# Designing a minibinder for 4-hydroxy-4-methyl-2-oxoglutarate aldolase

The target is this aldolase sequence from unclassified Betaproteobacteria: MKYTADICDSNEKLIDAGDIRILSPVFRPFAKKQHMSGQILTVKAFEDNSLVRSSLEQQGEGRVLVVDGGASNRCALFGGALGKLAEKNDWLGVIIYGCVRDSHEIIQCNIGVWAIGTNPRKSKKMGFGEVGEAIDIRGTRIYNNEFCIADDDGILISSVDINKLI

The starting design is a 78-residue minibinder: MSKEDDGLSPEERRERNEEAFSKLEFVFDNNKDELDDDELDIALLFADWLLDKYGKNPKQRKRIEELKKKIEEEKRKR

Modelled complex:
């Protein structure tokens, strides 16, 4: 199991080159899983979780869904029902740049859930957004099919497969 | 890694671009009386994101700007 701090210590050149990026420290874990590492599927959402749901309805194949929700604090993009769906469909977890809800249900899921906070209100369902496009989270550009690793100390985004890092 | 190399074929990119534009147009044109003020604000945020992403194409830019004007007009009526 590789930890974010050790990866940073051992791969300083890749960090300097921009291949490994460190997400701003605004995310908190909401599920029991305190470590996850996987390939990314990106979603851009606009207070509308239609594409979060439709993505999680597909087979996850051990991927992490990374959602740029624009740091909205007016609604939740993810909750207990989507947590069960993600677990059922073999997603490793989610990283939500936005809010979640149903914390008492999320803590029971066997997936990783990182987000910036909670909001008890549900999102809209208009179908807006895009899947698989590049996203920006607090100045970090994230491309579809890149890799992430999350633990207690933070979240790294890597253009290089985490399993191939030293 | 090239930021422009997303692995999509030209055909796949055209389809994704059209799907995104058509979704916004469809929802607004067919449901505008049922959209609340927050939903109109969200539609504008999505339009702005599409404009930033695809606005270098003159045909796409014009299409998005025309739709954005319609949404702004609907908000003004309220």
């Amino acid at each position: 199991m590789k930890y974010t701090a050790d990866i940073c210590d051992s791969n300083e050149k890749l960090i300097d080159a921009g291949d490994i990026r460190i997400l701003s420290p605004v995310f908190r874990p909401f599920a029991k899983k305190q470590h996850m590492s996987g390939q990314i599927l990106t979603v851009k959402a606009f207070e509308d979780n239609s594409l979060v749901r439709s993505s999680l309805e597909q087979q996850g194949e051990g991927r992490v869904l990374v959602v740029d929700g624009g740091a909205s604090n007016r609604c939740a993009l993810f909750g207990g029902a989507l947590g069960k769906l993600a677990e059922k469909n073999d997603w490793l977890g989610v990283i939500i740049y936005g809010c979640v809800r149903d914390s008492h249900e999320i803590i029971q899921c066997n997936i990783g859930v990182w987000a910036i906070g909670t909001n008890p209100r549900k999102s809209k369902k208009m179908g807006f957004g895009e899947v698989g496009e590049a996203i920006d989270i607090r100045g970090t550009r994230i491309y579809n099919n890149e890799f992430c690793i999350a633990d207690d100390d933070g979240i790294l985004i890597s253009s290089v497969d985490i399993n191939k890092l030293i | 890694m090239s930021k422009e190399d997303d692995g999509l074929s030209p055909e796949e990119r055209r389809e994704r671009n059209e799907e995104a534009f058509s979704k916004l147009e469809f929802v607004f044109d067919n449901n505008k009386d049922e959209l609340d003020d927050d939903e109109l604000d969200i539609a504008l945020l999505f339009a702005d994101w599409l404009l930033d992403k695809y606005g270098k194409n003159p045909k796409q830019r014009k299409r998005i700007e025309e739709l954005k004007k319609k949404i702004e007009e609907e908000k003004r009526k309220r």

The site centres on a target loop from Lys124 to Ala134, which presents Met126, Phe128, Glu130 and Glu133. The target's Lys44, Phe46, Glu47 and Arg74 also take part, and the binder meets them mainly through helices 1 and 2. Nothing here is measured in a lab: structures and outcomes alike are computed. Each mutant is compared with the parent, the best design so far.

## 1. N17S

Would I regret ordering N17S? No, predicted binding improves. Neither side chain at this helix 1 position steadily touches the target, and binder Glu39 loses its salt bridge to target Lys124, so the contacts do not explain the gain. This mutant becomes the parent.

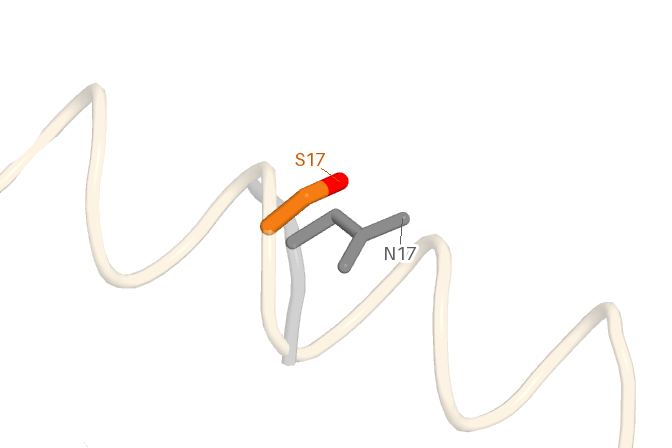
N17S, with no target residue near enough to draw; close-ups show old side chains in gray, new ones in orange and target residues in blue. These views use one predicted model apiece and draw its polar contacts as dashes; a bond that most other predictions lack is treated as absent in the text.

## 2. K53I

Is K53I better, worse or the same as the parent? Far worse, by prediction. On helix 2, binder Lys53 forms salt bridges with target Glu130 and Glu133. Isoleucine still rests against Glu133 but cannot pair with either acid, which probably accounts for the drop.

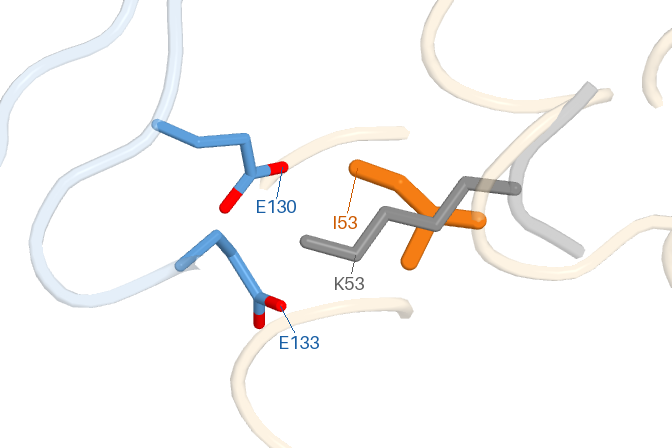
K53I beside target Glu130 and Glu133.

## 3. D6E

What is the verdict on D6E? Neutral; predicted binding is about flat. Binder Asp6, in the opening loop, only grazes target Tyr143 and Asn144, and the longer glutamate finds no steady partner. The parent stays.

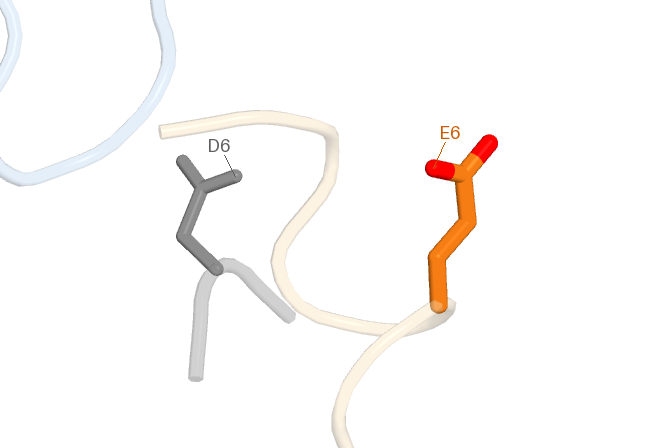
D6E, with the old binder laid onto the new pose and no target residue near enough to draw.

## 4. E4R+E39Q+F46M+L50F

Is E4R+E39Q+F46M+L50F predicted to bind more strongly? No, more weakly. Binder Met46, on helix 2, loses the phenylalanine's contacts with target Phe46 and Phe128, touching Lys44 and Gly129 instead. Binder Arg4 gives up target Tyr143, while the other two positions change little. The pose shifts, and the lost aromatic packing is one plausible cause.

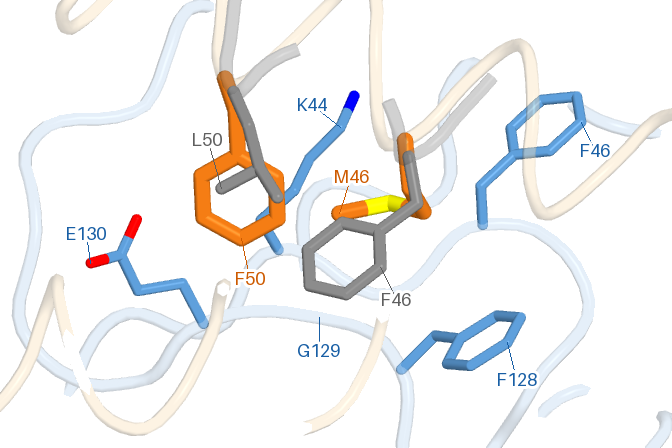
F46M and L50F near target Lys44, Phe46, Phe128, Gly129 and Glu130.

## 5. E4A+R13F+E39Q+K53V

Would I regret ordering E4A+R13F+E39Q+K53V? Probably; predicted binding worsens. Binder Val53 forfeits the salt bridges to target Glu130 and Glu133, echoing K53I, though it is not tested alone. Binder Ala4 loses target Tyr143, Gln39 keeps its packing against target Lys124 and Met126, and binder position 13 stays clear of the interface.

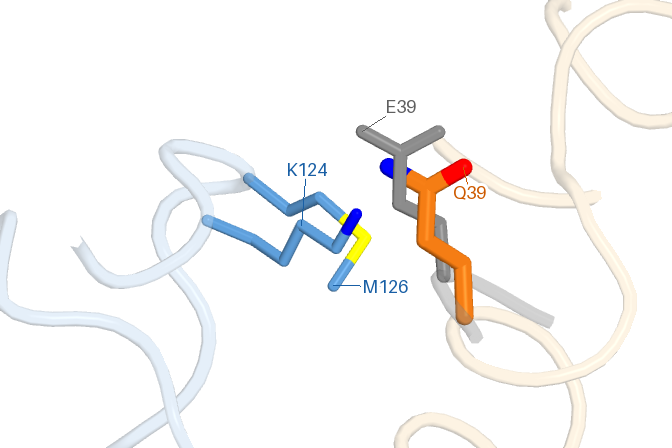
E39Q beside target Lys124 and Met126.

## 6. F21I

How does F21I compare with the parent? It is predicted to bind better. Neither residue at this helix 1 position holds a target contact. Binder Tyr54 gains packing against target Glu130 while binder Ile42 loses target Lys124, so the benefit may be indirect. This mutant is the new parent.

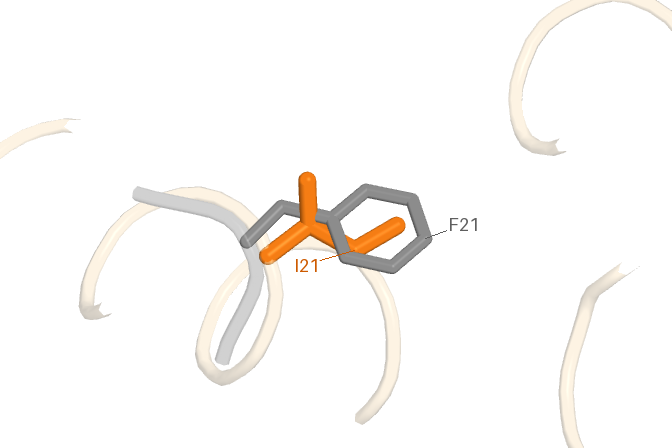
F21I, with no target residue near enough to draw.

## 7. L24F

What verdict does L24F earn? Unfavourable; predicted binding falls. Both side chains sit against target Phe128, but elsewhere on helix 1, Arg16 loses a hydrogen bond to target Gly132 and Lys23 loses its packing on target Gly127. The larger ring may nudge the helix out of place.

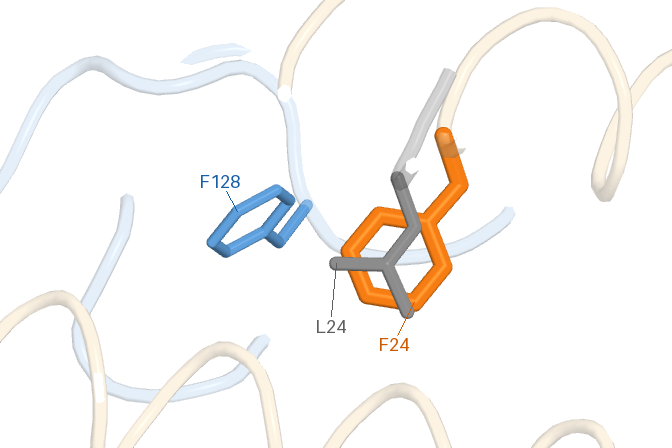
L24F beside target Phe128.

## 8. S2T+R16I+D38E+F46R

Is S2T+R16I+D38E+F46R expected to bind more strongly? No, far more weakly, and the complex cannot be modelled reliably. In the parent, binder Arg16 bonds to the backbone of target Val131 and Gly132 and pairs with Glu133, which isoleucine cannot do. F46R puts a charge into an aromatic cluster. The other substitutions alter residues that engage target Tyr143 and Arg74, so blame cannot be divided.

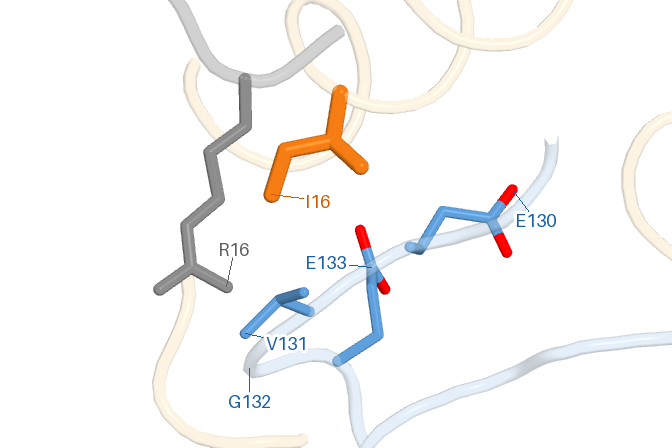
R16I with target Glu130, Val131, Gly132 and Glu133.

## 9. R16H+E39N+L45M+W49F

Would I regret ordering R16H+E39N+L45M+W49F? Probably; predicted binding is much worse. Binder His16 hydrogen-bonds to target Glu133 but loses the salt bridge and backbone bonds. Binder Phe49 still packs but lacks tryptophan's ring NH for bonding to target Glu130. Binder Met45 only brushes target Phe46, and Asn39 lets go of target Lys124. These losses may add up.

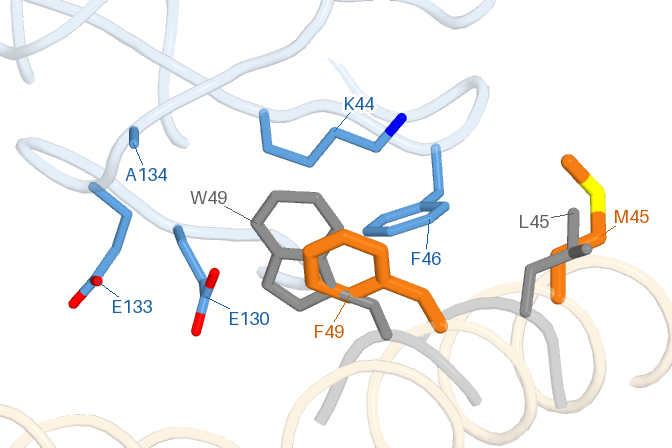
W49F and L45M near target Lys44, Phe46, Glu130 and Glu133.

## 10. L8K+A20S+K23E+E39R

Is L8K+A20S+K23E+E39R better, worse or the same? Worse, by prediction. Binder Ser20 adds a hydrogen bond to target Glu130, and binder Arg39 adds a salt bridge to target Glu47. However, binder Glu23 only skims target Gly127, where lysine packed, and binder Lys8 loses a faint contact with target Glu133. Extra polar bonds do not guarantee a gain.

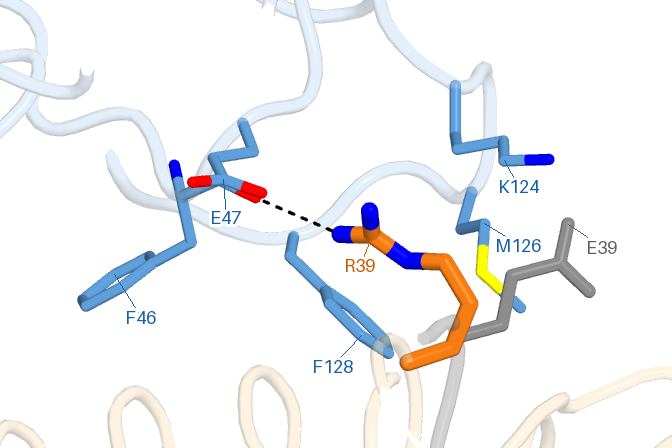
E39R near target Phe46, Glu47, Lys124, Met126 and Phe128.

## 11. S2Y+D6I+V27F+F46L

What is the verdict on S2Y+D6I+V27F+F46L? Strongly unfavourable; predicted binding drops sharply. Binder Leu46 keeps target Phe46 and Phe128 but loses Gly129, while the bulkier binder Phe27 adds target Met126. In the binder's opening loop, Tyr2 trades target Tyr143 for Arg141, and Ile6 removes a charge near target Glu133. The pose shifts, perhaps because the reshaped hydrophobic face fits differently.

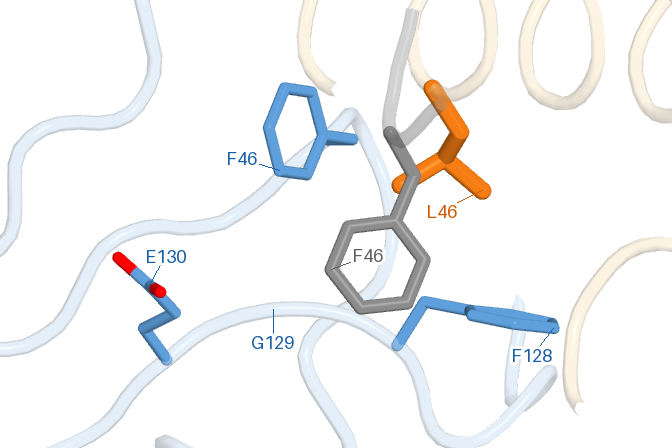
F46L near target Phe46, Phe128, Gly129 and Glu130.

## 12. W49V

Is W49V predicted to bind more strongly? No, far more weakly, with no dependable pose. From helix 2, binder Trp49 lies against target Lys44 and Phe46 and hydrogen-bonds to Glu130. Valine is probably too small to span that surface, and its side chain cannot donate the bond.

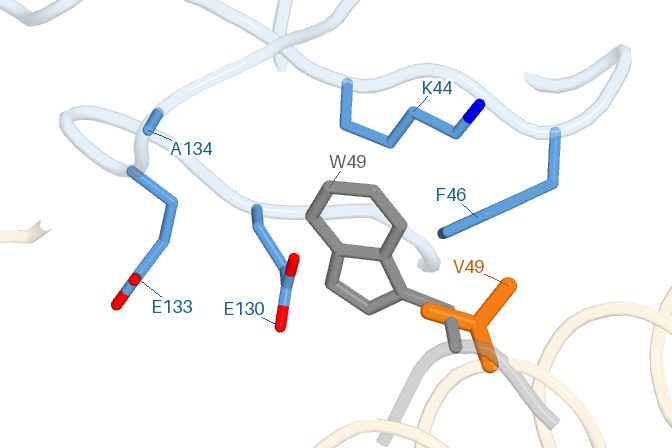
W49V with target Lys44, Phe46, Glu130 and Glu133.

## 13. K23F+L24E+L45I+K53R

Would I regret ordering K23F+L24E+L45I+K53R? Probably; predicted binding collapses, and no convincing complex emerges. L24E places an acid where leucine covered target Phe128, a likely penalty. The other substitutions alter residues touching target Gly127, Phe46 and Glu133, so this says little about whether arginine alone could replace binder Lys53.

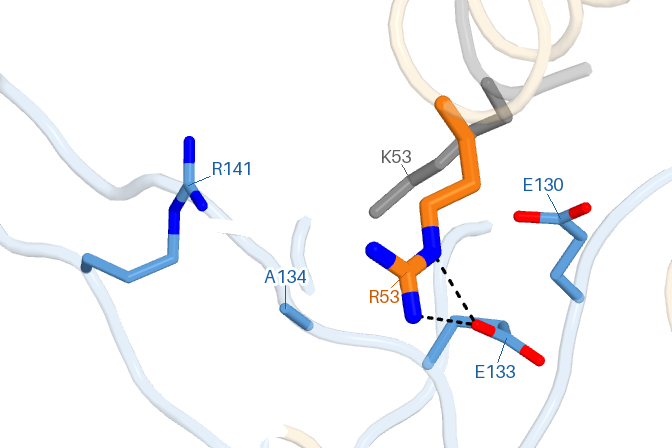
K53R with target Glu130, Glu133, Ala134 and Arg141.

## 14. M1Y+S2V+L24N+W49D

How does M1Y+S2V+L24N+W49D compare with the parent? It is predicted to be far worse. Binder Asp49 pairs with target Lys44 but loses target Phe46 and sits near the like-charged Glu130. Binder Asn24 leaves target Phe128 for the Gly129 backbone, and the binder's first two residues release target Tyr143. The pose shifts; polar bonds seem a poor substitute for the hydrophobic packing.

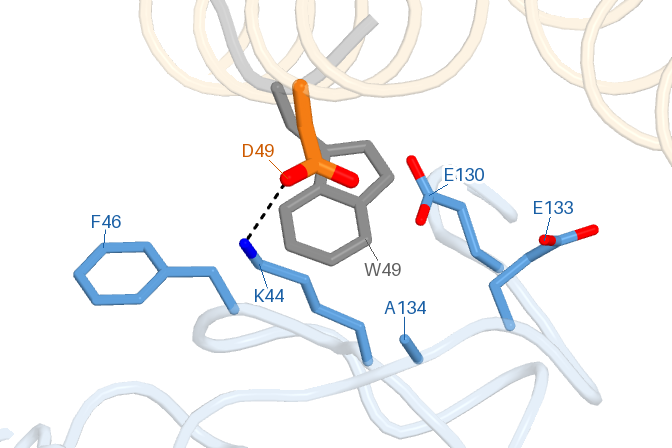
W49D near target Lys44, Phe46, Glu130 and Glu133.

## 15. K3P+R16K+D52E+L67E

What verdict does K3P+R16K+D52E+L67E earn? Favourable; predicted binding rises. Binder Lys16 keeps the salt bridge to target Glu133 and the backbone bond to Val131, and packs against Glu133 instead of Gly132. Binder Pro3, Glu52 and Glu67 make no steady target contact. No single substitution can be credited, and all four pass into the new parent.

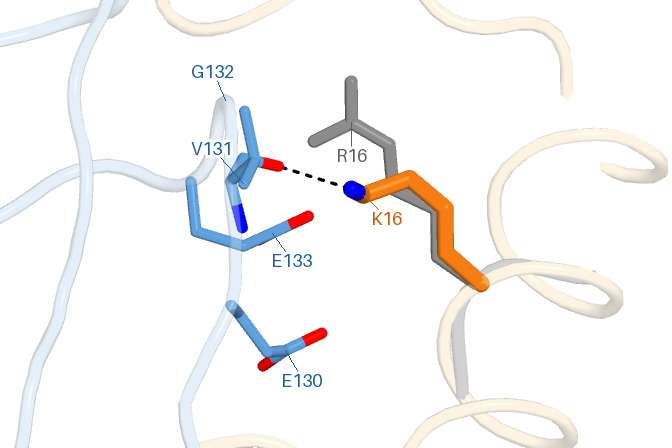
R16K beside target Glu130, Val131, Gly132 and Glu133.

## 16. K23E

Is K23E expected to bind more strongly? No, far more weakly. Binder Lys23 hydrogen-bonds to the backbone of target Gly127 and packs against Gly127 and Phe128. Glutamate keeps only Phe128, probably because it is shorter and cannot donate that bond. Mutant 10 also carries K23E and declines, though less steeply.

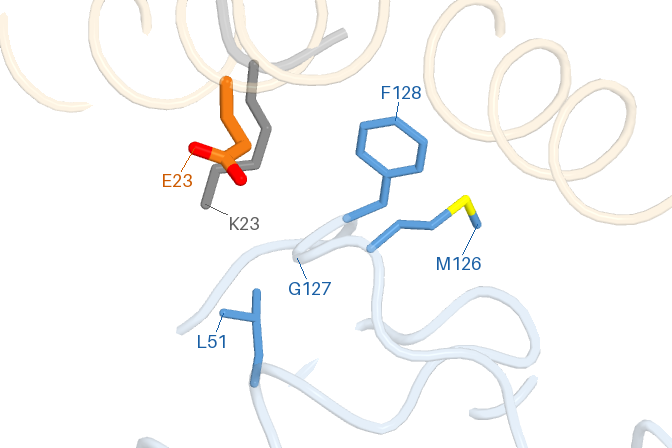
K23E near target Met126, Gly127 and Phe128.

## What the target wants

The best design is mutant 15, which carries K3P+R16K+N17S+F21I+D52E+L67E and is predicted to bind far better than the start: MSPEDDGLSPEERREKSEEAISKLEFVFDNNKDELDDDELDIALLFADWLLEKYGKNPKQRKRIEEEKKKIEEEKRKR

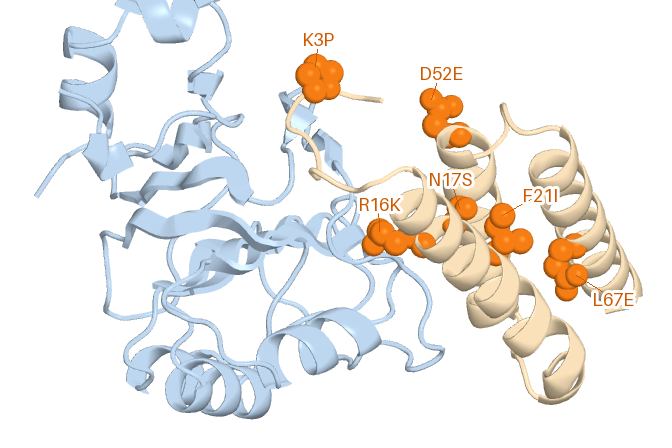
The final complex, with the target pale blue, the binder pale orange and side chains that differ from the start as orange spheres.

The predictions favour a hydrophobic centre with well-placed charges around it. Binder Leu24, Val27, Ile42, Ala43, Leu45 and Phe46 together cover target Phe46, Met126 and Phe128. Single substitutions support a large, hydrogen-bonding tryptophan at binder position 49, leucine over phenylalanine at 24, and lysine at both 23 and 53, facing the target's Gly127 backbone and its acidic Glu130 and Glu133 respectively.

Binder position 16 appears to suit lysine or arginine, reaching target Val131 and Glu133. Binder Asp36 and Asp38 pair with target Lys124 and Arg74, though neither is tested alone. Both gains from single substitutions come at helix 1 positions without steady target contact, so such positions are worth exploring.

The predictions argue against shrinking binder Trp49, removing the positive charge at 23 or 53, adding bulk at 24 and, on evidence from combined substitutions only, putting polar or charged side chains into the hydrophobic centre.